The starting design is an antibody Fv set against the C-terminal helix and tail of a GIY-YIG domain-containing protein from Flavobacteriaceae. Every structure and binding outcome here is computed, with nothing measured.

Target: MNFTTYIIYSKTLNRYYVGSTENIDTRLLRHNNGNGSTYTKKANDWVLKWQRDFKTRLEAVSFELLIKRKKSRKYIEYLISTGIQE

Starting design: VH: EVQLVQSGAEVKKPGASVKVSCKASGYISTDSDAHWVRQAPGQGLEWIGGIYSMIDEIKYRQKFQGRVTMTADTSTSTVYMELSSLRSEDTAVYYCARGLDDDSNASRLLRKFVWGQGTLVTVSS VL: DVQVTQSPSSLSASVGDRVTITCRSSQSFRNSNGKYLLSWYLHKPGKAPQLLIYEVSNRASGVPDRFSGSGSGTDFTLTISSLQPEDFATYYCMQIYGLTYTFGQGTKVEIK

Predicted starting complex, target first:
């Protein structure tokens, strides 16, 4: 059972969004179908760029908040560059 | 223009520890990664580990895990590598390398480096 | 840990020769942007390693166009189309897998 911190990107908006979820596939569909947050409703071309799995929801939410507190696009792009695509 | 100056050569006995320093002269970004790479006589380059300042992580190559500790002192722009339980096969020149950041492309930190002059560590009984 | 193997370990060549060096990784991997983080370095005694090629095929700034890189998956190649006197050196491929850096064992290019 995994909880996921993720980063998605919209080319239309040229923006990243950070979140956490138990099911990344379902969550991505919701973002792209207009059923996501107020923030992600602005686009429908969200693409998963980065994810990290944790054993607990607390860890995933904590890491999400860490990324958000950086307020740094450079930090997000660094994570994406160092990430592993399977 | 940045130069990395490493501490001097060391001679150690098996089982001892060594701590090598690497000081940056000139400006280097606090987000700059730091790496340690060694070259044993007649051998190629071997990455030991790195400090990834951007994300506050430290990684070591598996074979050094448990024997190596890397630290950084941002106030003096100095990074350190300590290797314990030394063996004769640890005889090598140890290099530090720091990623260069140009603010426009974070991926350059991963591959574009400035290098120190090297520190010879000799392990002999 | 990822293992990276270069071939050959050494070679003798003359100025003007075409030189090909291969690099094989134990694992195929791309980062979150879909890029292979595979680089080639040139190293001469007493000098710092010099970046030649990054992300498989991109020449670093100031690197002559006689150097080219190619490959995908686990197999990568550095080609020097016409060897020059300054190109006699040891060449390393280096793969970044996540946060782990792995050098090949090196290929020494010697004058014939």
């Amino acid at each position: 059972m995994n909880f996921t911190t993720y980063i998605i990107y919209s080319k239309t908006l040229n923006r990243y969004y950070v979140g956490s979820t138990e099911n990344i596939d379902t969550r991505l569909l919701r973002h792209n179908n207009g059923n996501g947050s107020t923030y992600t409703k602005k686009a429908n071309d969200w693409v998963l760029k980065w994810q990290r799995d944790f054993k607990t929801r607390l860890e995933a939410v904590s890491f999400e908040l860490l990324i958000k507190r950086k307020k740094s696009r450079k930090y997000i792009e660094y994570l994406i560059s160092t990430g592993i695509q399977e | 223009e940045v130069q990395l100056v490493q501490s001097g050569a060391e001679v150690k006995k098996p089982g001892a520890s060594v701590k090598v320093s690497c000081k940056a002269s000139g400006y280097i970004s606090t987000d700059s990664d730091a790496h340690w790479v060694r070259q044993a006589p007649g051998q190629g380059l071997e990455w030991i580990g790195g400090i990834y300042s951007m994300i506050d992580e430290i990684k070591y190559r598996q074979k050094f895990q448990g024997r190596v500790t890397m630290t950084a002192d941002t106030s003096t722009s100095t990074v350190y590598m300590e290797l314990s339980s030394l063996r004769s096969e640890d005889t090598a020149v140890y290099y530090c390398a720091r990623g260069l950041d140009d603010d426009s492309n974070a991926s350059r930190l991963l591959r574009k480096f400035v290098w120190g002059q090297g520190t010879l560590v000799t392990v002999s009984s | 840990d990822v293992q990276v193997t270069q071939s050959p370990s050494s070679l003798s060549a003359s100025v003007g020769d075409r030189v090909t060096i291969t690099c094989r990784s134990s694992q195929s991997f791309r980062n979150s942007n879909g890029k292979y983080l595979l680089s080639w370095y040139l190293h001469k005694p007493g000098k710092a390693p010099q970046l030649l090629i990054y992300e498989v095929s991109n020449r670093a700034s100031g690197v002559p166009d006689r150097f080219s890189g190619s490959g995908s998956g686990t197999d990568f190649t550095l080609t020097i189309s016409s060897l020059q006197p300054e190109d006699f050196a040891t060449y390393y491929c280096m793969q970044i897998y996540g946060l782990t850096y792995t050098f090949g064992q090196g290929t020494k290019v010697e004058i014939k």

Binder residues carry H: (heavy chain) or L: (light chain), target residues have no prefix, and numbering runs sequentially along each chain.

The heavy chain surrounds Tyr78 with mostly nonpolar side chains, while H:Asp101 and H:Asp103 form salt bridges with Lys74. The light chain's CDR-L1 loop follows the end of the helix into the tail, hydrogen-bonding to the target's backbone. This design is the first running best, and swaps carry forward only when they improve on the running best.

## Design 1

Could H:D33L + H:M54I boost predicted binding?

Result: No, it likely reduces binding. H:Asp33 hydrogen-bonds to Tyr78, and H:Met54 lies against Lys74, Tyr75 and Tyr78. Leucine's side chain cannot make that bond, but the variant has no reliable pose to show which swap matters.

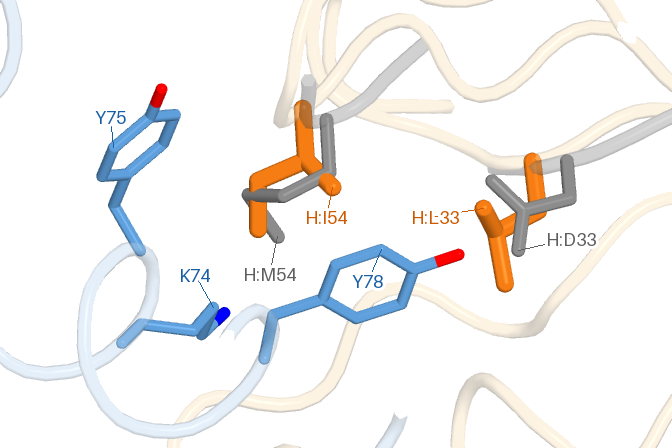
H:D33L + H:M54I near Lys74, Tyr75 and Tyr78, with old side chains gray, new ones orange and target residues blue. In every panel, a dashed line is a polar contact in that particular model; some don't hold up in repeat predictions, and the text doesn't count them.

## Design 2

Would you expect L:S32D + L:N33S to destabilise the complex?

Result: Yes, it is predicted to be less stable. L:Ser32 hydrogen-bonds to the backbone of Lys49, Ile80 and Gly83, while L:Asn33 only grazes the target. The variant cannot be placed confidently; a charge may fit poorly among those backbone groups.

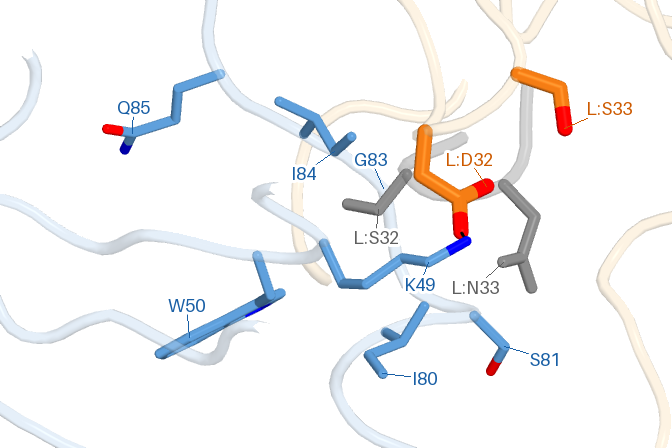
L:S32D + L:N33S beside Lys49, Ile80, Ser81 and Gly83.

## Design 3

How does H:Y52K + L:N31Q alter the interaction?

Result: The predicted interaction is diminished. H:Tyr52 brushes Tyr78, and L:Asn31 hydrogen-bonds to the backbone of Ser81. The longer glutamine may overshoot that bond, though the new contacts are uncertain.

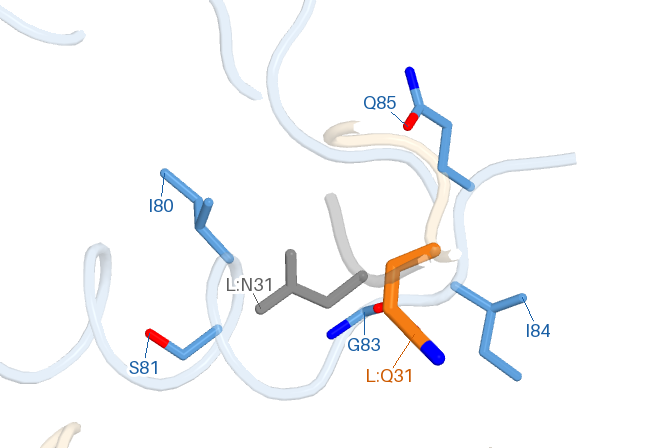
L:N31Q near Ile80, Ser81 and Gly83, laid onto the earlier pose.

## Design 4

Would H:M54Q + H:I55M be expected to bind less well than the running best?

Result: Yes, less well in the model. H:Met54 and H:Ile55 both rest on Tyr75 and Tyr78. No dependable pose emerges, and a polar glutamine beside a flexible methionine may cover those rings poorly.

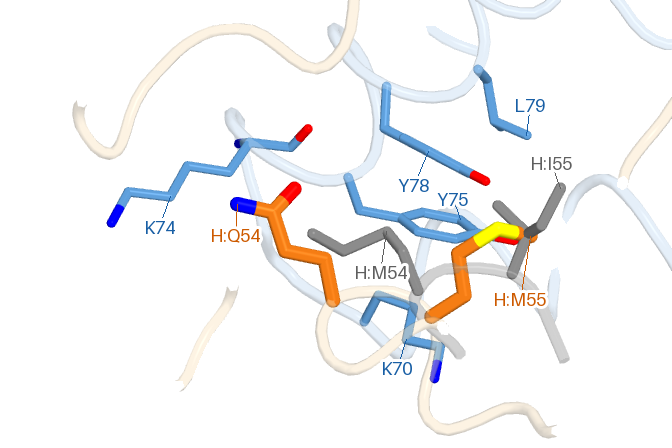
H:M54Q + H:I55M beside Lys74, Tyr75 and Tyr78.

## Design 5

Is H:S104D + H:S107T likely to gain or lose affinity?

Result: It is predicted to lose affinity. H:Ser104 has no lasting contact and H:Ser107 only skims Ser81. With the variant's placement unresolved, the contacts do not explain the loss.

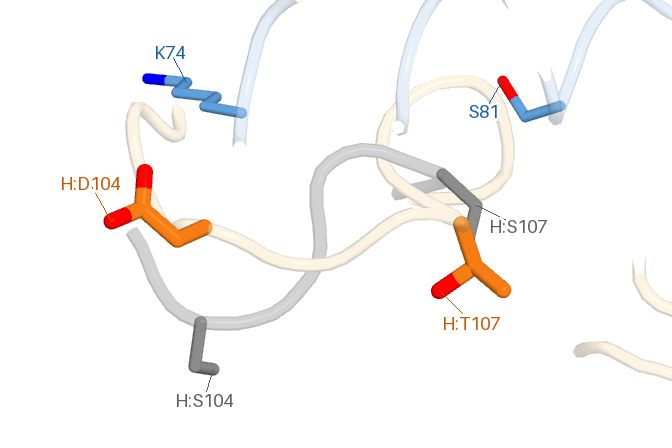
H:S104D + H:S107T with Lys74 and Ser81.

## Design 6

After H:Y52W + H:I55K, how well is the binder predicted to bind?

Result: Probably less well than before. The swaps enlarge a ring at the edge of Tyr78 and put a charge where H:Ile55 meets Tyr75 and Tyr78. Either could disturb this aromatic patch, but no trustworthy pose shows how.

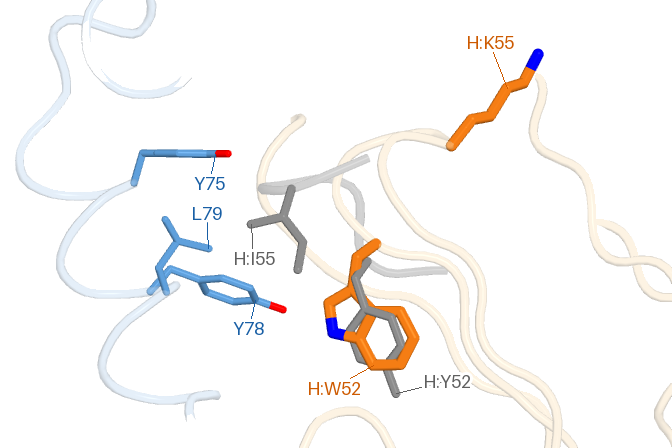
H:Y52W + H:I55K near Tyr75, Tyr78 and Leu79, laid onto the earlier pose.

## Design 7

Could L:G98L + L:L99N strengthen predicted binding?

Result: No, it likely weakens it. L:Gly98 lightly touches Ile84, and L:Leu99 leans on Thr82. Added bulk or lost nonpolar contact could be responsible; the variant's position is uncertain.

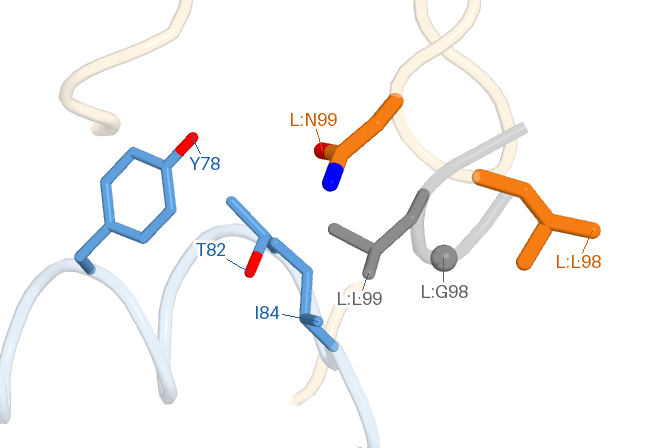
L:G98L + L:L99N beside Tyr78, Thr82 and Ile84.

## Design 8

Would you expect L:S32G + L:N33F to destabilise the complex?

Result: No, it is predicted to be far more stable, and this becomes the running best. Where asparagine hardly reaches the target, L:Phe33 lies across Glu77, Ile80 and Ser81. L:Gly32 hydrogen-bonds through its backbone to Lys49 and Ile80. The ring plausibly covers the helix surface while glycine lets the loop settle, though their effects are not separated.

Elsewhere, H:Arg108 meets Tyr78 and nears the like-charged Lys74, and H:Leu109 reaches Thr82. H:Ala106 loses its contacts, and H:Leu110 leaves Tyr78.

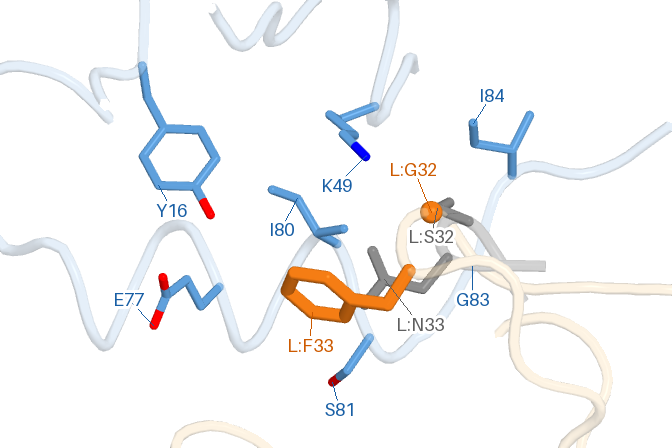
L:S32G + L:N33F with Lys49, Glu77, Ile80 and Ser81.

## Design 9

How does H:S107L + L:G98N alter the interaction?

Result: The predicted interaction is about the same. H:Leu107 gains contact with Glu77 and a backbone hydrogen bond to Ser81, while L:Asn98 stays peripheral. H:Arg108 no longer sits near Lys74, yet these changes bring no clear benefit.

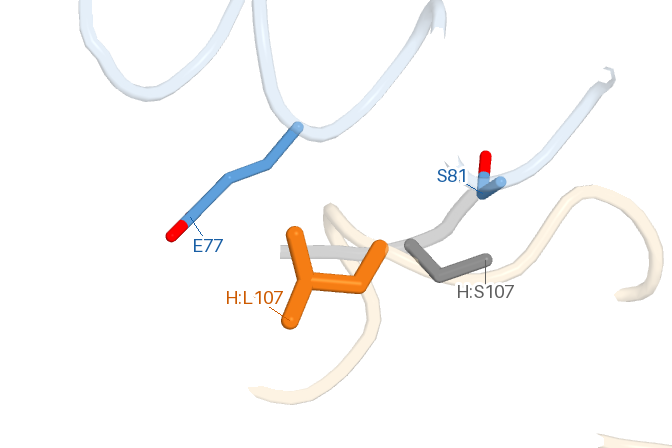
H:S107L beside Glu77 and Ser81.

## Design 10

Would H:D33M + H:R108W be expected to bind less well than the running best?

Result: No, about as well in the model. H:Trp108 keeps arginine's contact with Tyr78 without placing a positive charge by Lys74. H:Met33 makes no steady contact, but H:Asp33 only grazes Tyr78 in the running best, so there may be little to lose.

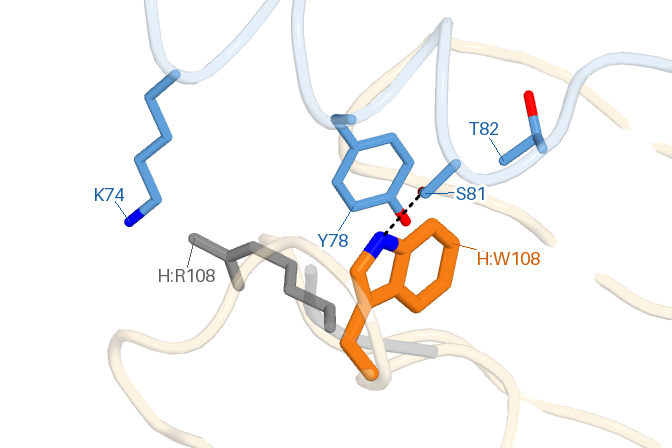
H:R108W near Lys74, Tyr78, Ser81 and Thr82.

## Design 11

Is L:R30Q + L:N31Q likely to gain or lose affinity?

Result: A large loss is predicted. L:Arg30 merely brushes Ile84, whereas L:Asn31 bonds to the Ser81 backbone. As in design 3, which shares L:N31Q, no reliable pose appears. Asparagine's length may matter, although neither design isolates it.

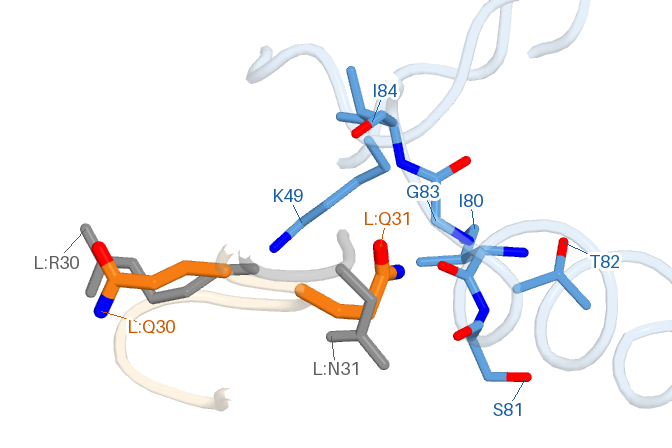
L:R30Q + L:N31Q near Ser81 and Ile84, laid onto the earlier pose.

## Design 12

After L:F33L + L:L99F, how well is the binder predicted to bind?

Result: Probably far less well. The ring covering Glu77, Ile80 and Ser81 is removed, and the leucine against Thr82 gives way to a larger residue. The pose is unresolved, but both positions remain hydrophobic, suggesting that shape matters.

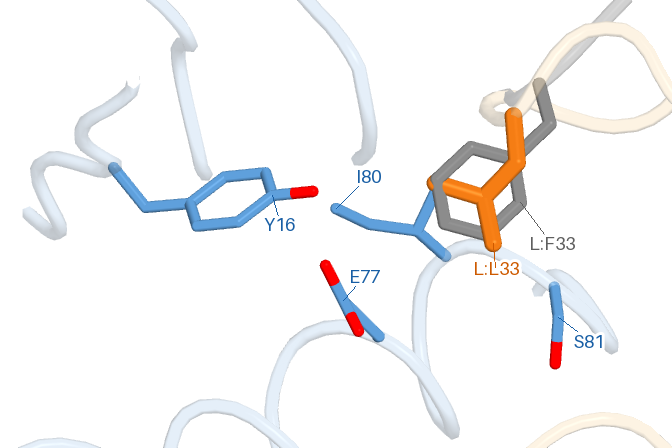
L:F33L with Tyr16, Glu77, Ile80 and Ser81.

## Design 13

Could L:R30K + L:G32N boost predicted binding?

Result: No, it likely reduces binding sharply. L:Lys30 gains a backbone hydrogen bond with Gln85. L:Asn32 bonds to Lys49 and presses on Lys49, Ile80 and Gly83, but trades glycine's backbone bond with Ile80 for one with Gly83. L:Phe29 also leaves Gly83. The added contacts may come at the cost of a strained loop.

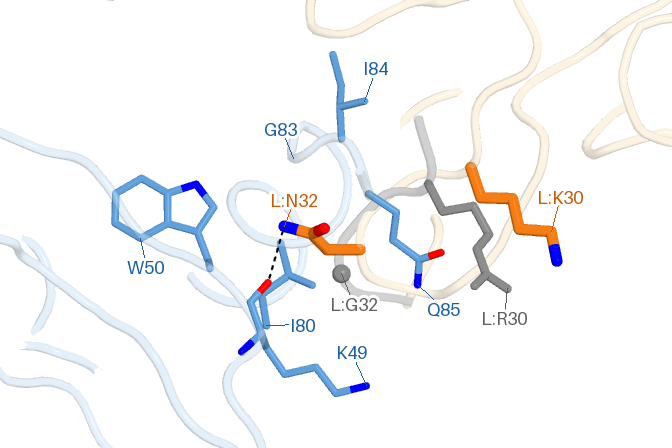
L:R30K + L:G32N beside Lys49, Ile80, Gly83 and Gln85.

## Design 14

Would you expect H:I55W + L:F29L to destabilise the complex?

Result: Yes, it is predicted to be less stable. H:Trp55 retains Tyr75, Tyr78 and Leu79 and adds Leu66, Ile67 and Lys70, but L:Leu29 loses phenylalanine's hold on Gly83 and Ile84. The binder shifts, gaining hydrogen bonds to Tyr75 and Lys70 while H:Met54 leaves Lys74 and H:Arg108 leaves Tyr78. The gains apparently do not repay the losses.

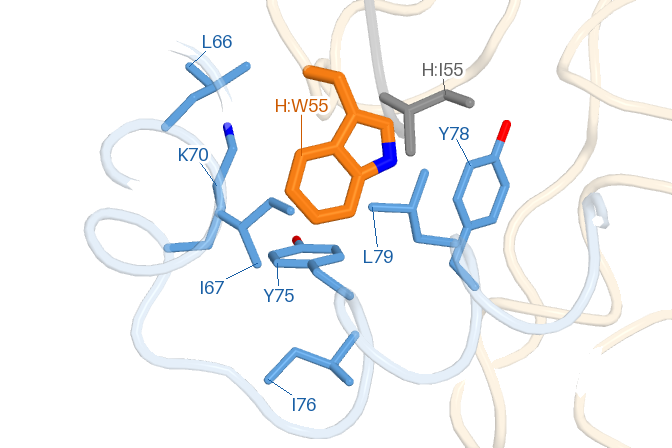
H:I55W among Leu66, Ile67, Lys70, Tyr75, Tyr78 and Leu79.

## Design 15

How does L:G32M + L:F33N alter the interaction?

Result: The predicted interaction is greatly diminished. Methionine adds bulk where glycine approaches Lys49 and Ile80, and asparagine replaces the ring on the helix. Crowding and lost coverage are both plausible, with no firm pose to decide between them.

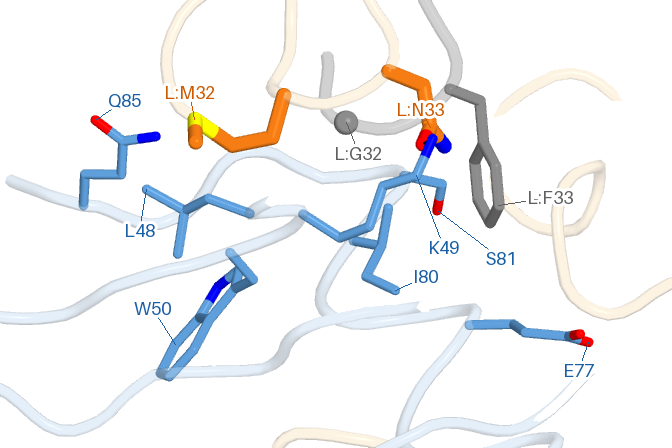
L:G32M + L:F33N near Lys49, Glu77, Ile80 and Ser81.

## Design 16

Would H:S107W + L:Y97R be expected to bind less well than the running best?

Result: No, about as well in the model. Unlike serine, H:Trp107 spreads over Lys74, Glu77 and Tyr78, but H:Arg108 withdraws from Lys74 and Tyr78, perhaps an even exchange. Neither L:Tyr97 nor L:Arg97 steadily touches the target here.

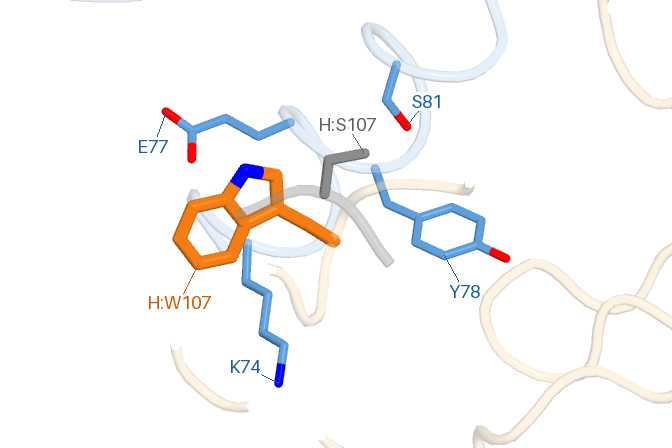
H:S107W with Lys74, Glu77, Tyr78 and Ser81.

## Design 17

Is L:F33N + L:L37Y likely to gain or lose affinity?

Result: A large loss is predicted. L:Phe33 covers Glu77, Ile80 and Ser81, while L:Leu37 only skims Ser81. The variant cannot be placed reliably. Every design that removes this phenylalanine fares far worse, which points to the ring, though another swap always accompanies its removal.

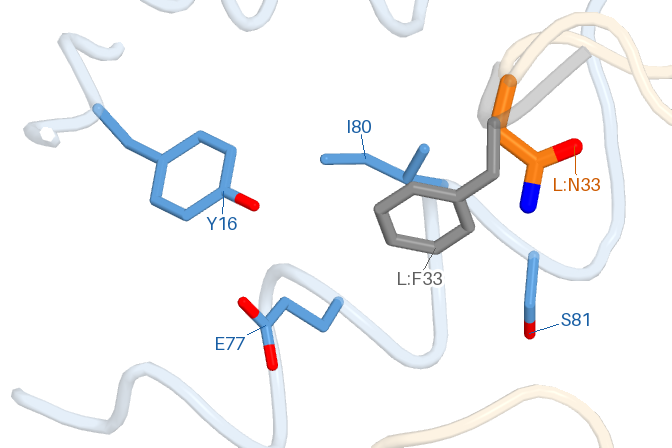
L:F33N near Glu77, Ile80 and Ser81, laid onto the earlier pose.

## Design 18

After H:M54L + H:A106P, how well is the binder predicted to bind?

Result: Probably better than before, and it becomes the running best. H:Leu54 keeps methionine's contacts with Lys74, Tyr75 and Tyr78. H:Pro106 rests on Glu77 and Tyr78, where alanine has no steady contact. H:Asp31 and H:Asp103 gain salt bridges with Lys74 as H:Arg108 leaves Lys74 and Tyr78, and H:Leu109 leaves Thr82. Proline may stiffen CDR-H3 in a helpful shape, but either swap could contribute.

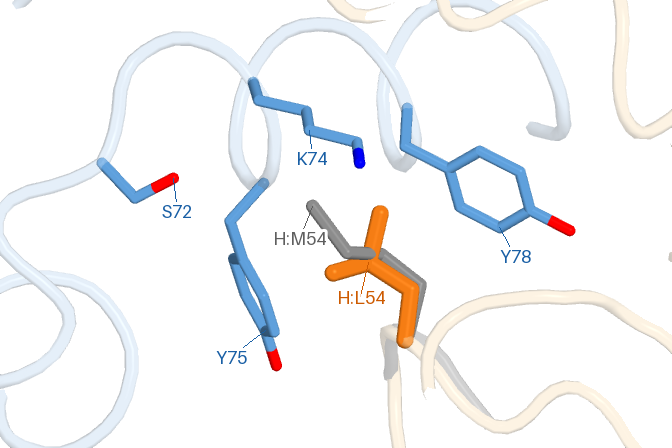
H:M54L beside Lys74, Tyr75 and Tyr78.

## What the target wants

Design 18 is the best overall, carrying L:S32G + L:N33F + H:M54L + H:A106P. It is predicted to bind far better than the start, with moderate confidence in the interface.

Final design: VH: EVQLVQSGAEVKKPGASVKVSCKASGYISTDSDAHWVRQAPGQGLEWIGGIYSLIDEIKYRQKFQGRVTMTADTSTSTVYMELSSLRSEDTAVYYCARGLDDDSNPSRLLRKFVWGQGTLVTVSS VL: DVQVTQSPSSLSASVGDRVTITCRSSQSFRNGFGKYLLSWYLHKPGKAPQLLIYEVSNRASGVPDRFSGSGSGTDFTLTISSLQPEDFATYYCMQIYGLTYTFGQGTKVEIK

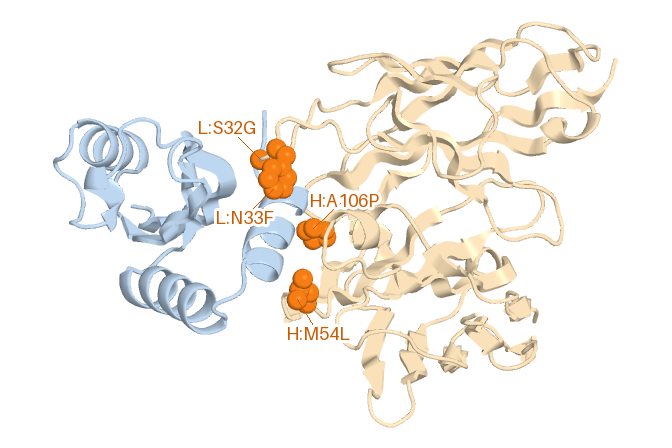
The final complex, with the target pale blue, the binder pale orange and side chains that differ from the start as orange spheres.

The predictions favor nonpolar cover along the helix: H:Leu54 and H:Ile55 on Tyr75 and Tyr78, H:Pro106, H:Leu109 and H:Leu110 around Tyr78, and L:Leu99 on Thr82. Acidic side chains border this patch. H:Asp31, H:Asp101 and H:Asp103 pair with Lys74, H:Asp56 with Lys70, and H:Glu57 with Arg52.

In CDR-L1, they favor an aromatic ring at L:Phe33, a minimal residue at L:Gly32, a short amide at L:Asn31 for the Ser81 backbone, and L:Phe29 against Ile84.

Because the swaps come in pairs, these preferences are inferences. The models argue against bulk or charge at L:Gly32, removing the L:Phe33 ring, lengthening L:Asn31, and polar replacements for H:Leu54 or H:Ile55. Larger residues at H:Ser107 add contact without a predicted gain, so extra contact alone is a poor guide.